Scientist: The target is the bacterial UPF0434 protein DCZ38_04230: MLLNPKILDVIACPICKGKLHYDKQGQVLICKFHKLSFPIKNGVPIMQIQQAKSLFINSTNLVEKH

The starting minibinder is: SSGEASEEEARILSQAFIDLVPIFISILEKGPGDPELRRIAAENARNIARVALKNPKKYRLTDSHVRLFERVIRIAESN

A model of the two together, with the target as the first chain:
């Protein structure tokens, strides 16, 4: 693993600077305020807004898309 | 077609490295009183710098990015 996950506690949402929640199973950092998930790729958090996914939009599609 | 996807992924990762390194340097230079967090920040910054510097053409690093990563390694080792 390239990054120790304890460092994720100091990475803030690029929009609101709020605390992010690490979803280890999903390999994402979640901003609950904006309902966005930022992907973690090869242990590296991708903090680019254009790479984030909306949690609301995908709720009905998550069952089929993996 | 998806032939450009691997080059796009390398550019996304390169930008991710560039975004993360200043965060880790800030922890090391401003130093809260938490030695575990400082040790983790140094380790993570060194690992990212090592990966980036092994393939600078792949990650499209500028000379200033190379100098940044080299400074990160020196900061992590001199503590």
């Amino acid at each position: 693993m390239l990054l120790n996950p304890k460092i994720l506690d100091v990475i803030a949402c690029p929009i609101c600077k709020g605390k992010l929640h690490y979803d280890k199973q999903g390999q994402v950092l979640i901003c609950k305020f904006h309902k966005l998930s930022f992907p973690i790729k090869n242990g590296v958090p991708i903090m680019q807004i254009q790479q984030a996914k909306s949690l609301f939009i995908n709720s009905t599609n998550l069952v089929e898309k993996h | 077609s998806s032939g450009e996807a691997s080059e796009e992924e390398a550019r996304i990762l390169s930008q991710a490295f560039i975004d993360l390194v200043p965060i880790f340097i800030s922890i090391l230079e401003k130093g809260p009183g938490d030695p575990e967090l400082r040790r983790i920040a140094a380790e993570n910054a060194r690992n990212i710098a090592r990966v980036a510097l092994k393939n600078p053409k792949k990650y499209r690093l500028t000379d200033s990015h190379v100098r940044l990563f080299e400074r990160v390694i020196r900061i992590a080792e001199s503590n």

Colleague: All structures and outcomes here are computed, and no experiment backs them.

Scientist: Take D19F, E36M and A41R. The binder's Glu36 forms a salt bridge with the target's Lys6, while Asp19 and Ala41 graze the target's Gln48 and Ile7. Does this step raise, lower or preserve binding?

Colleague: It lowers predicted binding sharply, leaving no reliable complex. Methionine cannot form that salt bridge, and arginine brings positive charge near the target's Lys6, but any of the swaps could be responsible.

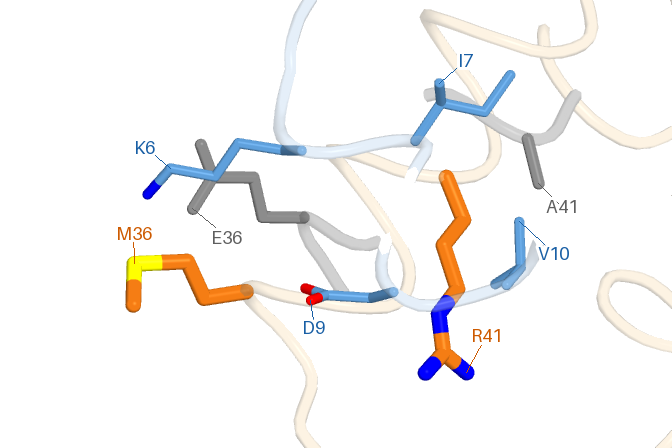
A41R and E36M near the target's Lys6, Ile7, Asp9 and Val10, with old side chains gray, new ones orange and target residues blue. The close-ups each come from a single predicted structure, whose polar contacts are dashed; the description keeps to bonds found in a majority of the models.

Scientist: Suppose we introduce L13Y and Q15T. Leu13 skims the target's Lys41, Asn42, Val44 and Ile46, and Gln15 rests against its Gln48. What happens?

Colleague: Predicted binding falls steeply, and the binder's placement becomes uncertain. Tyrosine may crowd the target's loop, or threonine, shorter and less suited to helices, may miss its Gln48.

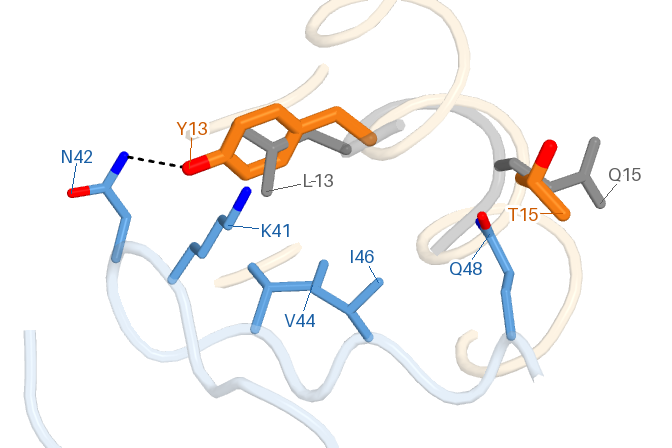
L13Y and Q15T beside the target's Lys41, Asn42, Val44, Ile46 and Gln48.

Scientist: Leu20 lies against the target's Pro45, and Phe24 against its Leu3 and Ile7. Are L20E and F24N a help, a hindrance or neither?

Colleague: A major predicted hindrance, with no convincing docking. Both put polar groups against a hydrophobic surface, where shedding water probably costs more than it returns.

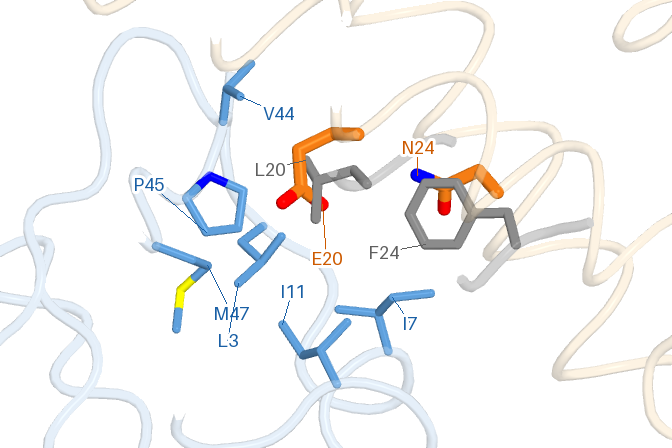
L20E and F24N with the target's Leu3, Ile7, Ile11, Val44, Pro45 and Met47.

Scientist: Does E36W, replacing the salt-bridge partner of the target's Lys6, improve complementarity?

Colleague: No, modelled binding worsens greatly, with no dependable arrangement. This swap stands alone, so the lost charge pairing, the large ring or both probably explain it.

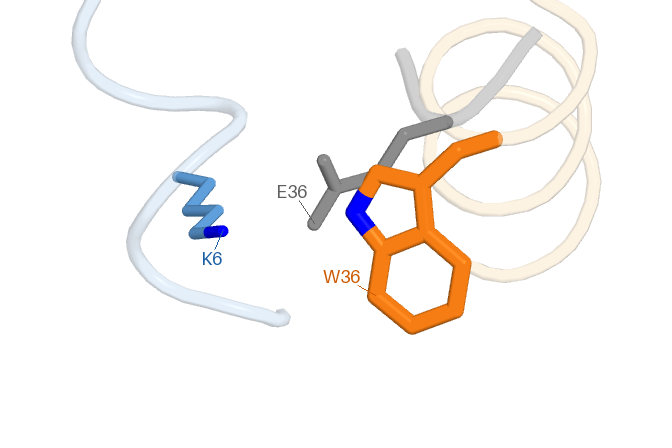
E36W near the target's Lys6, with the variant laid onto the earlier design's pose.

Scientist: Ala16 sits against the target's Ile46, and Ala41 just brushes its Ile7. Is binding lower or higher after A16G and A41L?

Colleague: Far lower in the prediction, which settles on no clear complex. Glycine removes a packing methyl and tends to loosen helices, while leucine may not fit. Either could be the cause.

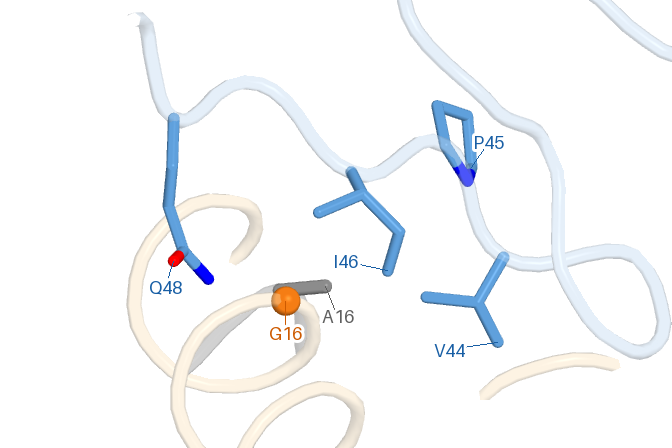
A16G beside the target's Val44, Pro45, Ile46 and Gln48.

Scientist: Evaluate I40A and V51Q against the starting design. Ile40 contacts the target's Asn4, Lys6 and Ile7, and Val51 hardly reaches its Leu2.

Colleague: The pair probably outperforms it, and this becomes the working design. Ala40 keeps the target's Asn4 and Lys6, while the binder's Gln51 hydrogen-bonds to the target's Asn42, including its backbone. The binder's Asp34 takes over the salt bridge to the target's Lys6, though it also nears the like-charged Asp9 there. The binder's Asn44 and Ile48 leave the target's Leu3. A smaller side chain and a new polar anchor may let the helix settle differently.

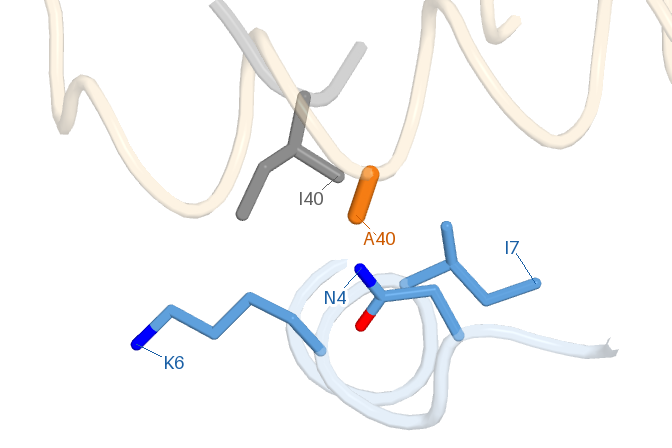
I40A beside the target's Asn4, Lys6 and Ile7.

Scientist: Phe24 now meets the target's Ile7 and Ile11, and Ala41 grazes that same Ile7. Do F24I and A41I raise, lower or preserve binding?

Colleague: They lower predicted binding drastically, and no trustworthy complex emerges. Hydrophobic character alone seems insufficient: isoleucine lacks phenylalanine's broad face, and takes more room than alanine.

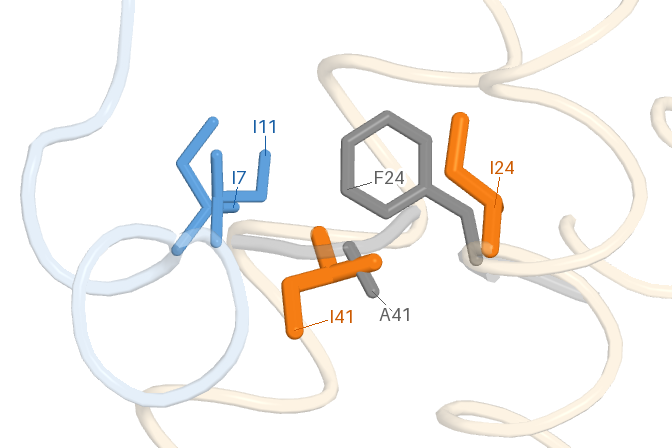
A41I and F24I near the target's Ile7 and Ile11, with the variant laid onto the earlier design's pose.

Scientist: What happens with A41W, E43S and Q51L? Ala41 is near the target's Ile7, Glu43 hydrogen-bonds to its Asn4, and Gln51 to its Asn42.

Colleague: Expected binding drops heavily, without a credible docking. Leucine's side chain cannot hydrogen-bond, serine may fall short, and tryptophan is very bulky. Enlarging the binder's Ala41 keeps accompanying large losses, but always alongside other swaps.

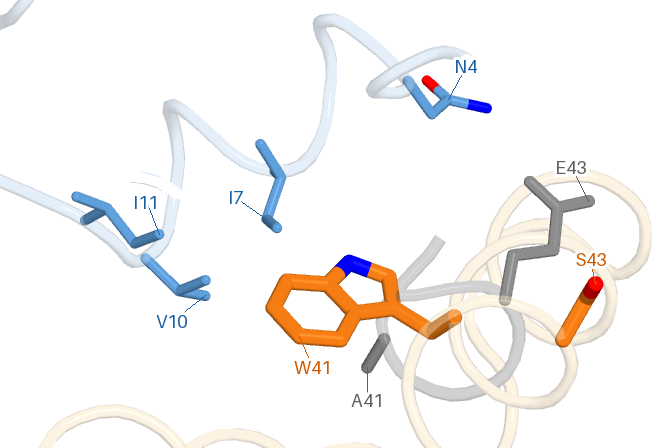
A41W and E43S with the target's Asn4, Ile7, Val10 and Ile11.

Scientist: What is your verdict on A16Y and A40Y? Ala16 lightly touches the target's Val44, Pro45, Ile46 and Gln48, and Ala40 sits against its Asn4 and Lys6.

Colleague: A severe hindrance by prediction, leaving the placement unresolved. Both alanines face the target at short range, so a tyrosine at either could hold the proteins apart.

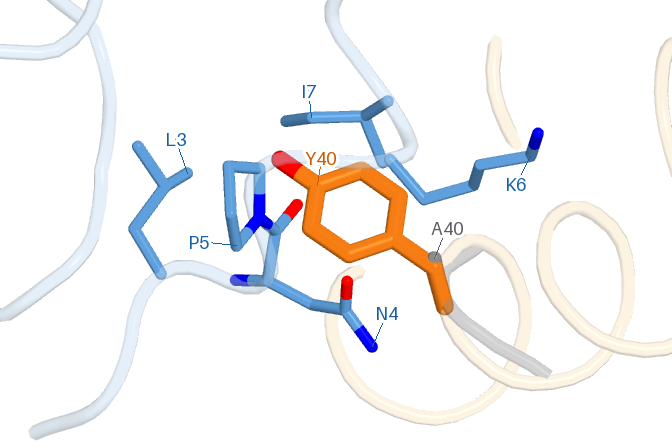
A40Y near the target's Leu3, Asn4, Pro5, Lys6 and Ile7, with the variant laid onto the earlier design's pose.

Scientist: Do E9M, F17E and A40Y improve the fit? Glu9 skims the target's Lys41, Phe17 leans on its Val44, and Ala40 on its Asn4 and Lys6.

Colleague: No, computed binding is much worse, again with no reliable complex. Tyrosine may crowd the interface, but glutamate also puts a charge against the target's hydrophobic Val44, so the blame stays open.

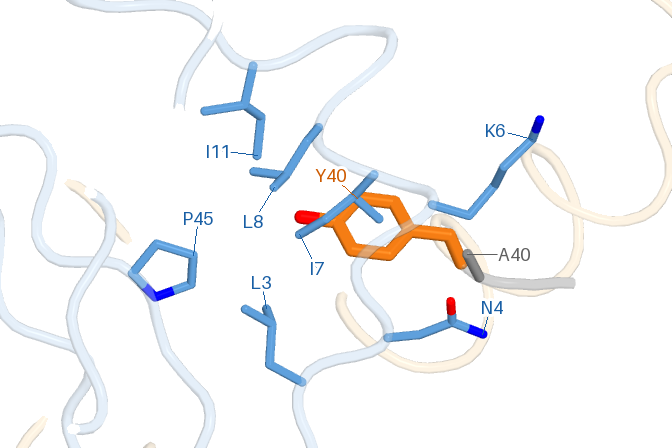
A40Y with the target's Leu3, Asn4, Lys6, Ile7, Leu8, Ile11 and Pro45, the variant laid onto the earlier design's pose.

Scientist: The binder's Ser14, Ile18 and Arg46 make no lasting contact with the target. Is binding lower or higher after S14A, I18L and R46L?

Colleague: Higher, as predicted, and the working design takes all three. None of the new residues engages the target, and the binder's Asn44 even loses the target's Ile7, so contacts don't explain it. Alanine and leucine favor helices more than serine and isoleucine do, which might steady the first helix.

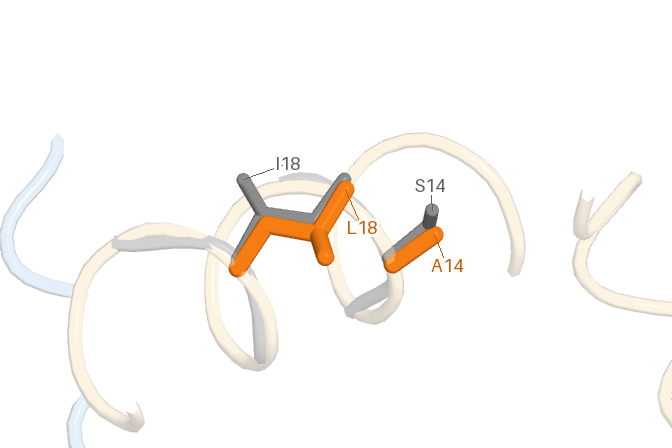
S14A and I18L, with no target residue close enough to draw.

Scientist: Evaluate S2P against the working design. Ser2, at the start of the binder's first helix, has no steady partner on the target.

Colleague: It is predicted to do better, so it is kept. Pro2 also stays clear of the target, while the binder's Asn44 regains the target's Ile7. Proline often suits the beginning of a helix, so the benefit may be indirect.

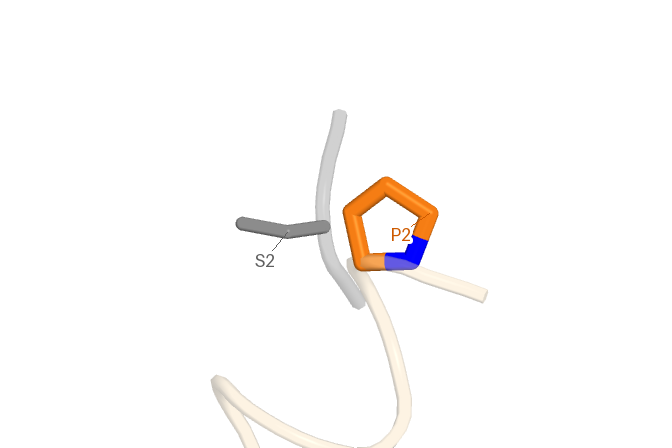
S2P, with no target residue near enough to show.

Scientist: Ile27 presses on the target's Val10. Does I27V raise, lower or preserve binding?

Colleague: It roughly preserves predicted binding, and the working design stays as it is. Val27 still reaches the target's Val10, so the extra carbon seems dispensable. Contact with the target's Ile11 passes from the binder's Ile23 to its Leu20.

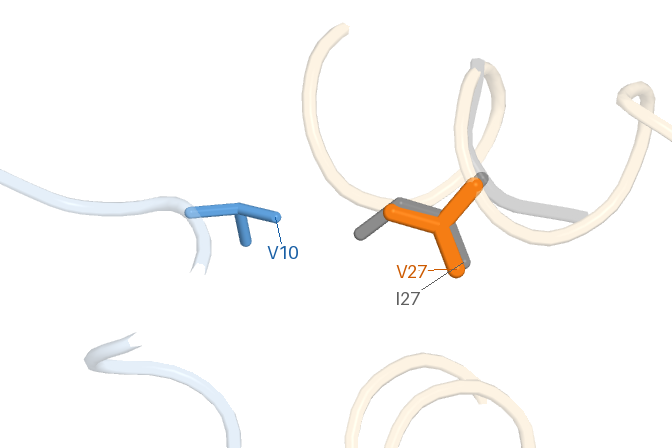
I27V beside the target's Val10.

Scientist: Suppose we introduce L13R, where Leu13 now rests on the target's Val44. What happens?

Colleague: Predicted binding decreases. The binder docks differently, with Arg13 hydrogen-bonding to the backbone of the target's Asp9. A charged group probably suits the original hydrophobic spot poorly, and the new bond doesn't appear to compensate.

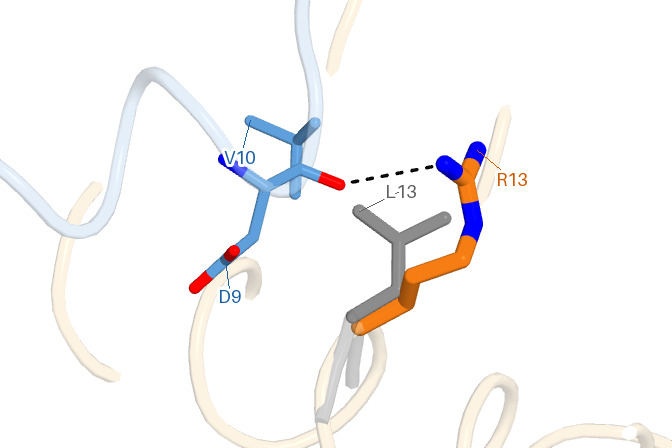
L13R near the target's Asp9 and Val10, with the old binder laid onto the new pose.

Scientist: Gln51 hydrogen-bonds to the target's Asn42. Is the reversal Q51V a help, a hindrance or neither?

Colleague: A hindrance, the prediction says. Val51 keeps no steady hold on the target. This isolates one of the earlier paired swaps, and suggests that glutamine's reach and amide group matter in their own right.

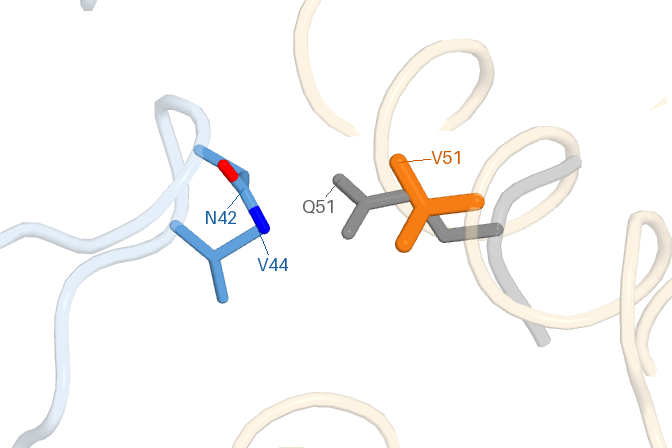
Q51V near the target's Asn42 and Val44.

Scientist: Do L13I, E36F and N47L improve complementarity? Leu13 contacts the target's Val44 and Glu36 its Lys6, while Asn47 touches its Met1 and hydrogen-bonds to the backbone of its Asn42.

Colleague: No, modelled binding worsens greatly. Ile13 only grazes the target's Lys41, Phe36 has no regular partner, and Leu47 lies against the target's Met1 and Leu3 without the hydrogen bond. The binder's Ile48 also loses the target's Val44. The added hydrophobic contact apparently cannot offset these losses, though their shares are unknown.

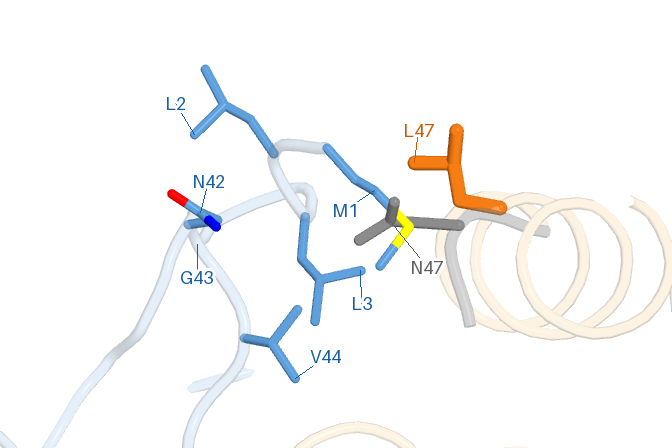
N47L with the target's Met1, Leu2, Leu3, Asn42, Gly43 and Val44.

Scientist: Ala40 sits against the target's Asn4 and Lys6. Is binding lower or higher after the reversal A40I?

Colleague: Lower, by prediction. Ile40 touches the target's Asn4 and Ile7 but loses its Lys6, and the binder's Phe24 loses the target's Ile11. The extra bulk probably nudges the helices out of their better seating. Both of the earlier paired swaps therefore seem to contribute.

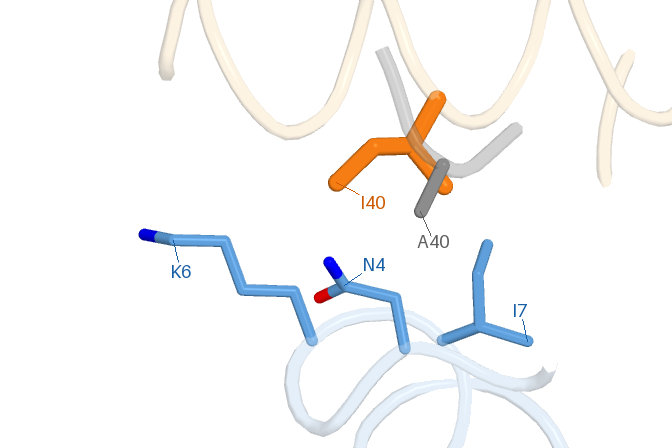
A40I beside the target's Asn4, Lys6 and Ile7.

Scientist: Evaluate L13M and I23L against the working design. Leu13 meets the target's Val44, and Ile23 its Val10 and Ile11.

Colleague: They probably match it, and are not carried forward. Met13 spreads over the target's Lys41, Val44 and Ile46. Leu23 keeps the target's Val10, and the binder's Leu20 picks up the target's Ile11. Similar hydrophobic side chains seem to cover this surface about equally well.

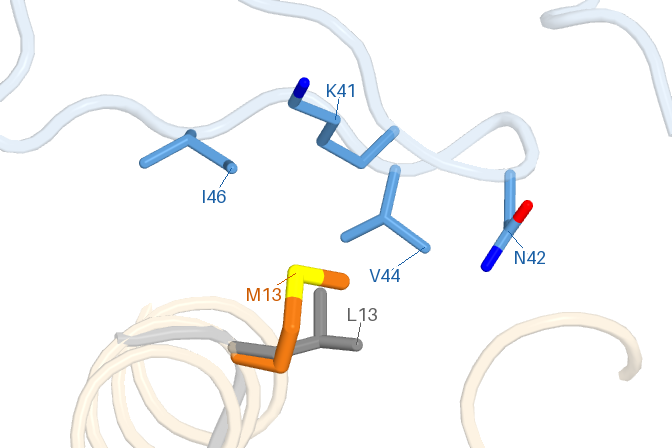
L13M with the target's Lys41, Asn42, Val44 and Ile46.

Scientist: Ala16 rests on the target's Ile46, and Glu43 now just brushes its Met1 and Asn4. Do A16G and E43Y raise, lower or preserve binding?

Colleague: They lower predicted binding sharply. Tyr43 hydrogen-bonds to the backbone of the target's Leu2 and lies against its Asn4, but Gly16 only skims the target's Val44, Ile46 and Gln48. Glycine features in both this loss and an earlier one, which makes it a suspect, though it never appears alone.

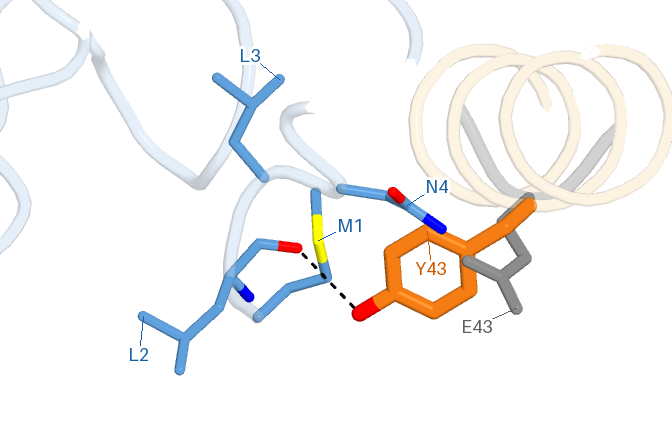
E43Y beside the target's Met1, Leu2, Leu3 and Asn4.

Scientist: Which design comes out best overall?

Colleague: The working design with S2P, S14A, I18L, I40A, R46L and V51Q. Its predicted interface is confident and far better than the starting one.

Its sequence is: SPGEASEEEARILAQAFLDLVPIFISILEKGPGDPELRRAAAENALNIARQALKNPKKYRLTDSHVRLFERVIRIAESN

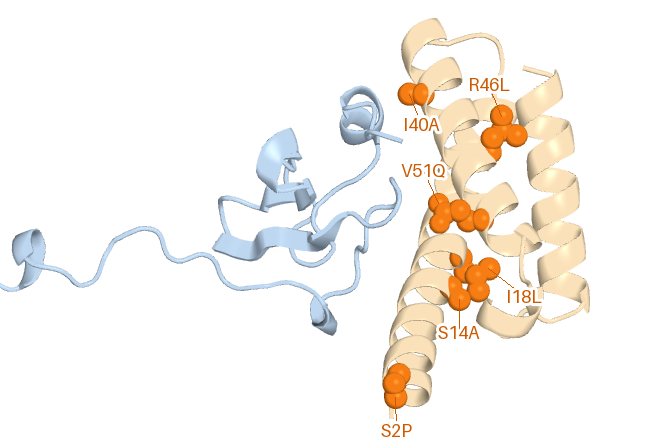
The final complex, with the target pale blue, the binder pale orange and side chains that differ from the start as orange spheres.

Scientist: What does this target want from a binder?

Colleague: The predictions favor hydrophobic cover for two patches. The binder's Leu13, Ala16, Phe17, Leu20 and Ile48 cover the target's loop from Val44 to Ile46. The binder's Ile23, Phe24, Ile27 and Leu37 cover the target's Ile7, Val10 and Ile11. Conservative swaps at binder positions 13, 23 and 27 can be tolerated.

They also favor well-placed polar partners: the binder's Gln51 and Asn47 hydrogen-bonding to the target's Asn42, and its Asp34 and Glu36 beside the target's Lys6. Binder position 40 does best small, and helix-friendly residues away from the interface may help.

They disfavor arginine at binder position 13, tryptophan at 36, isoleucine at 40 and valine at 51. Polar replacements on the hydrophobic face, and replacing the binder's Ala16 or Ala41, also look risky, though that evidence comes from combined swaps.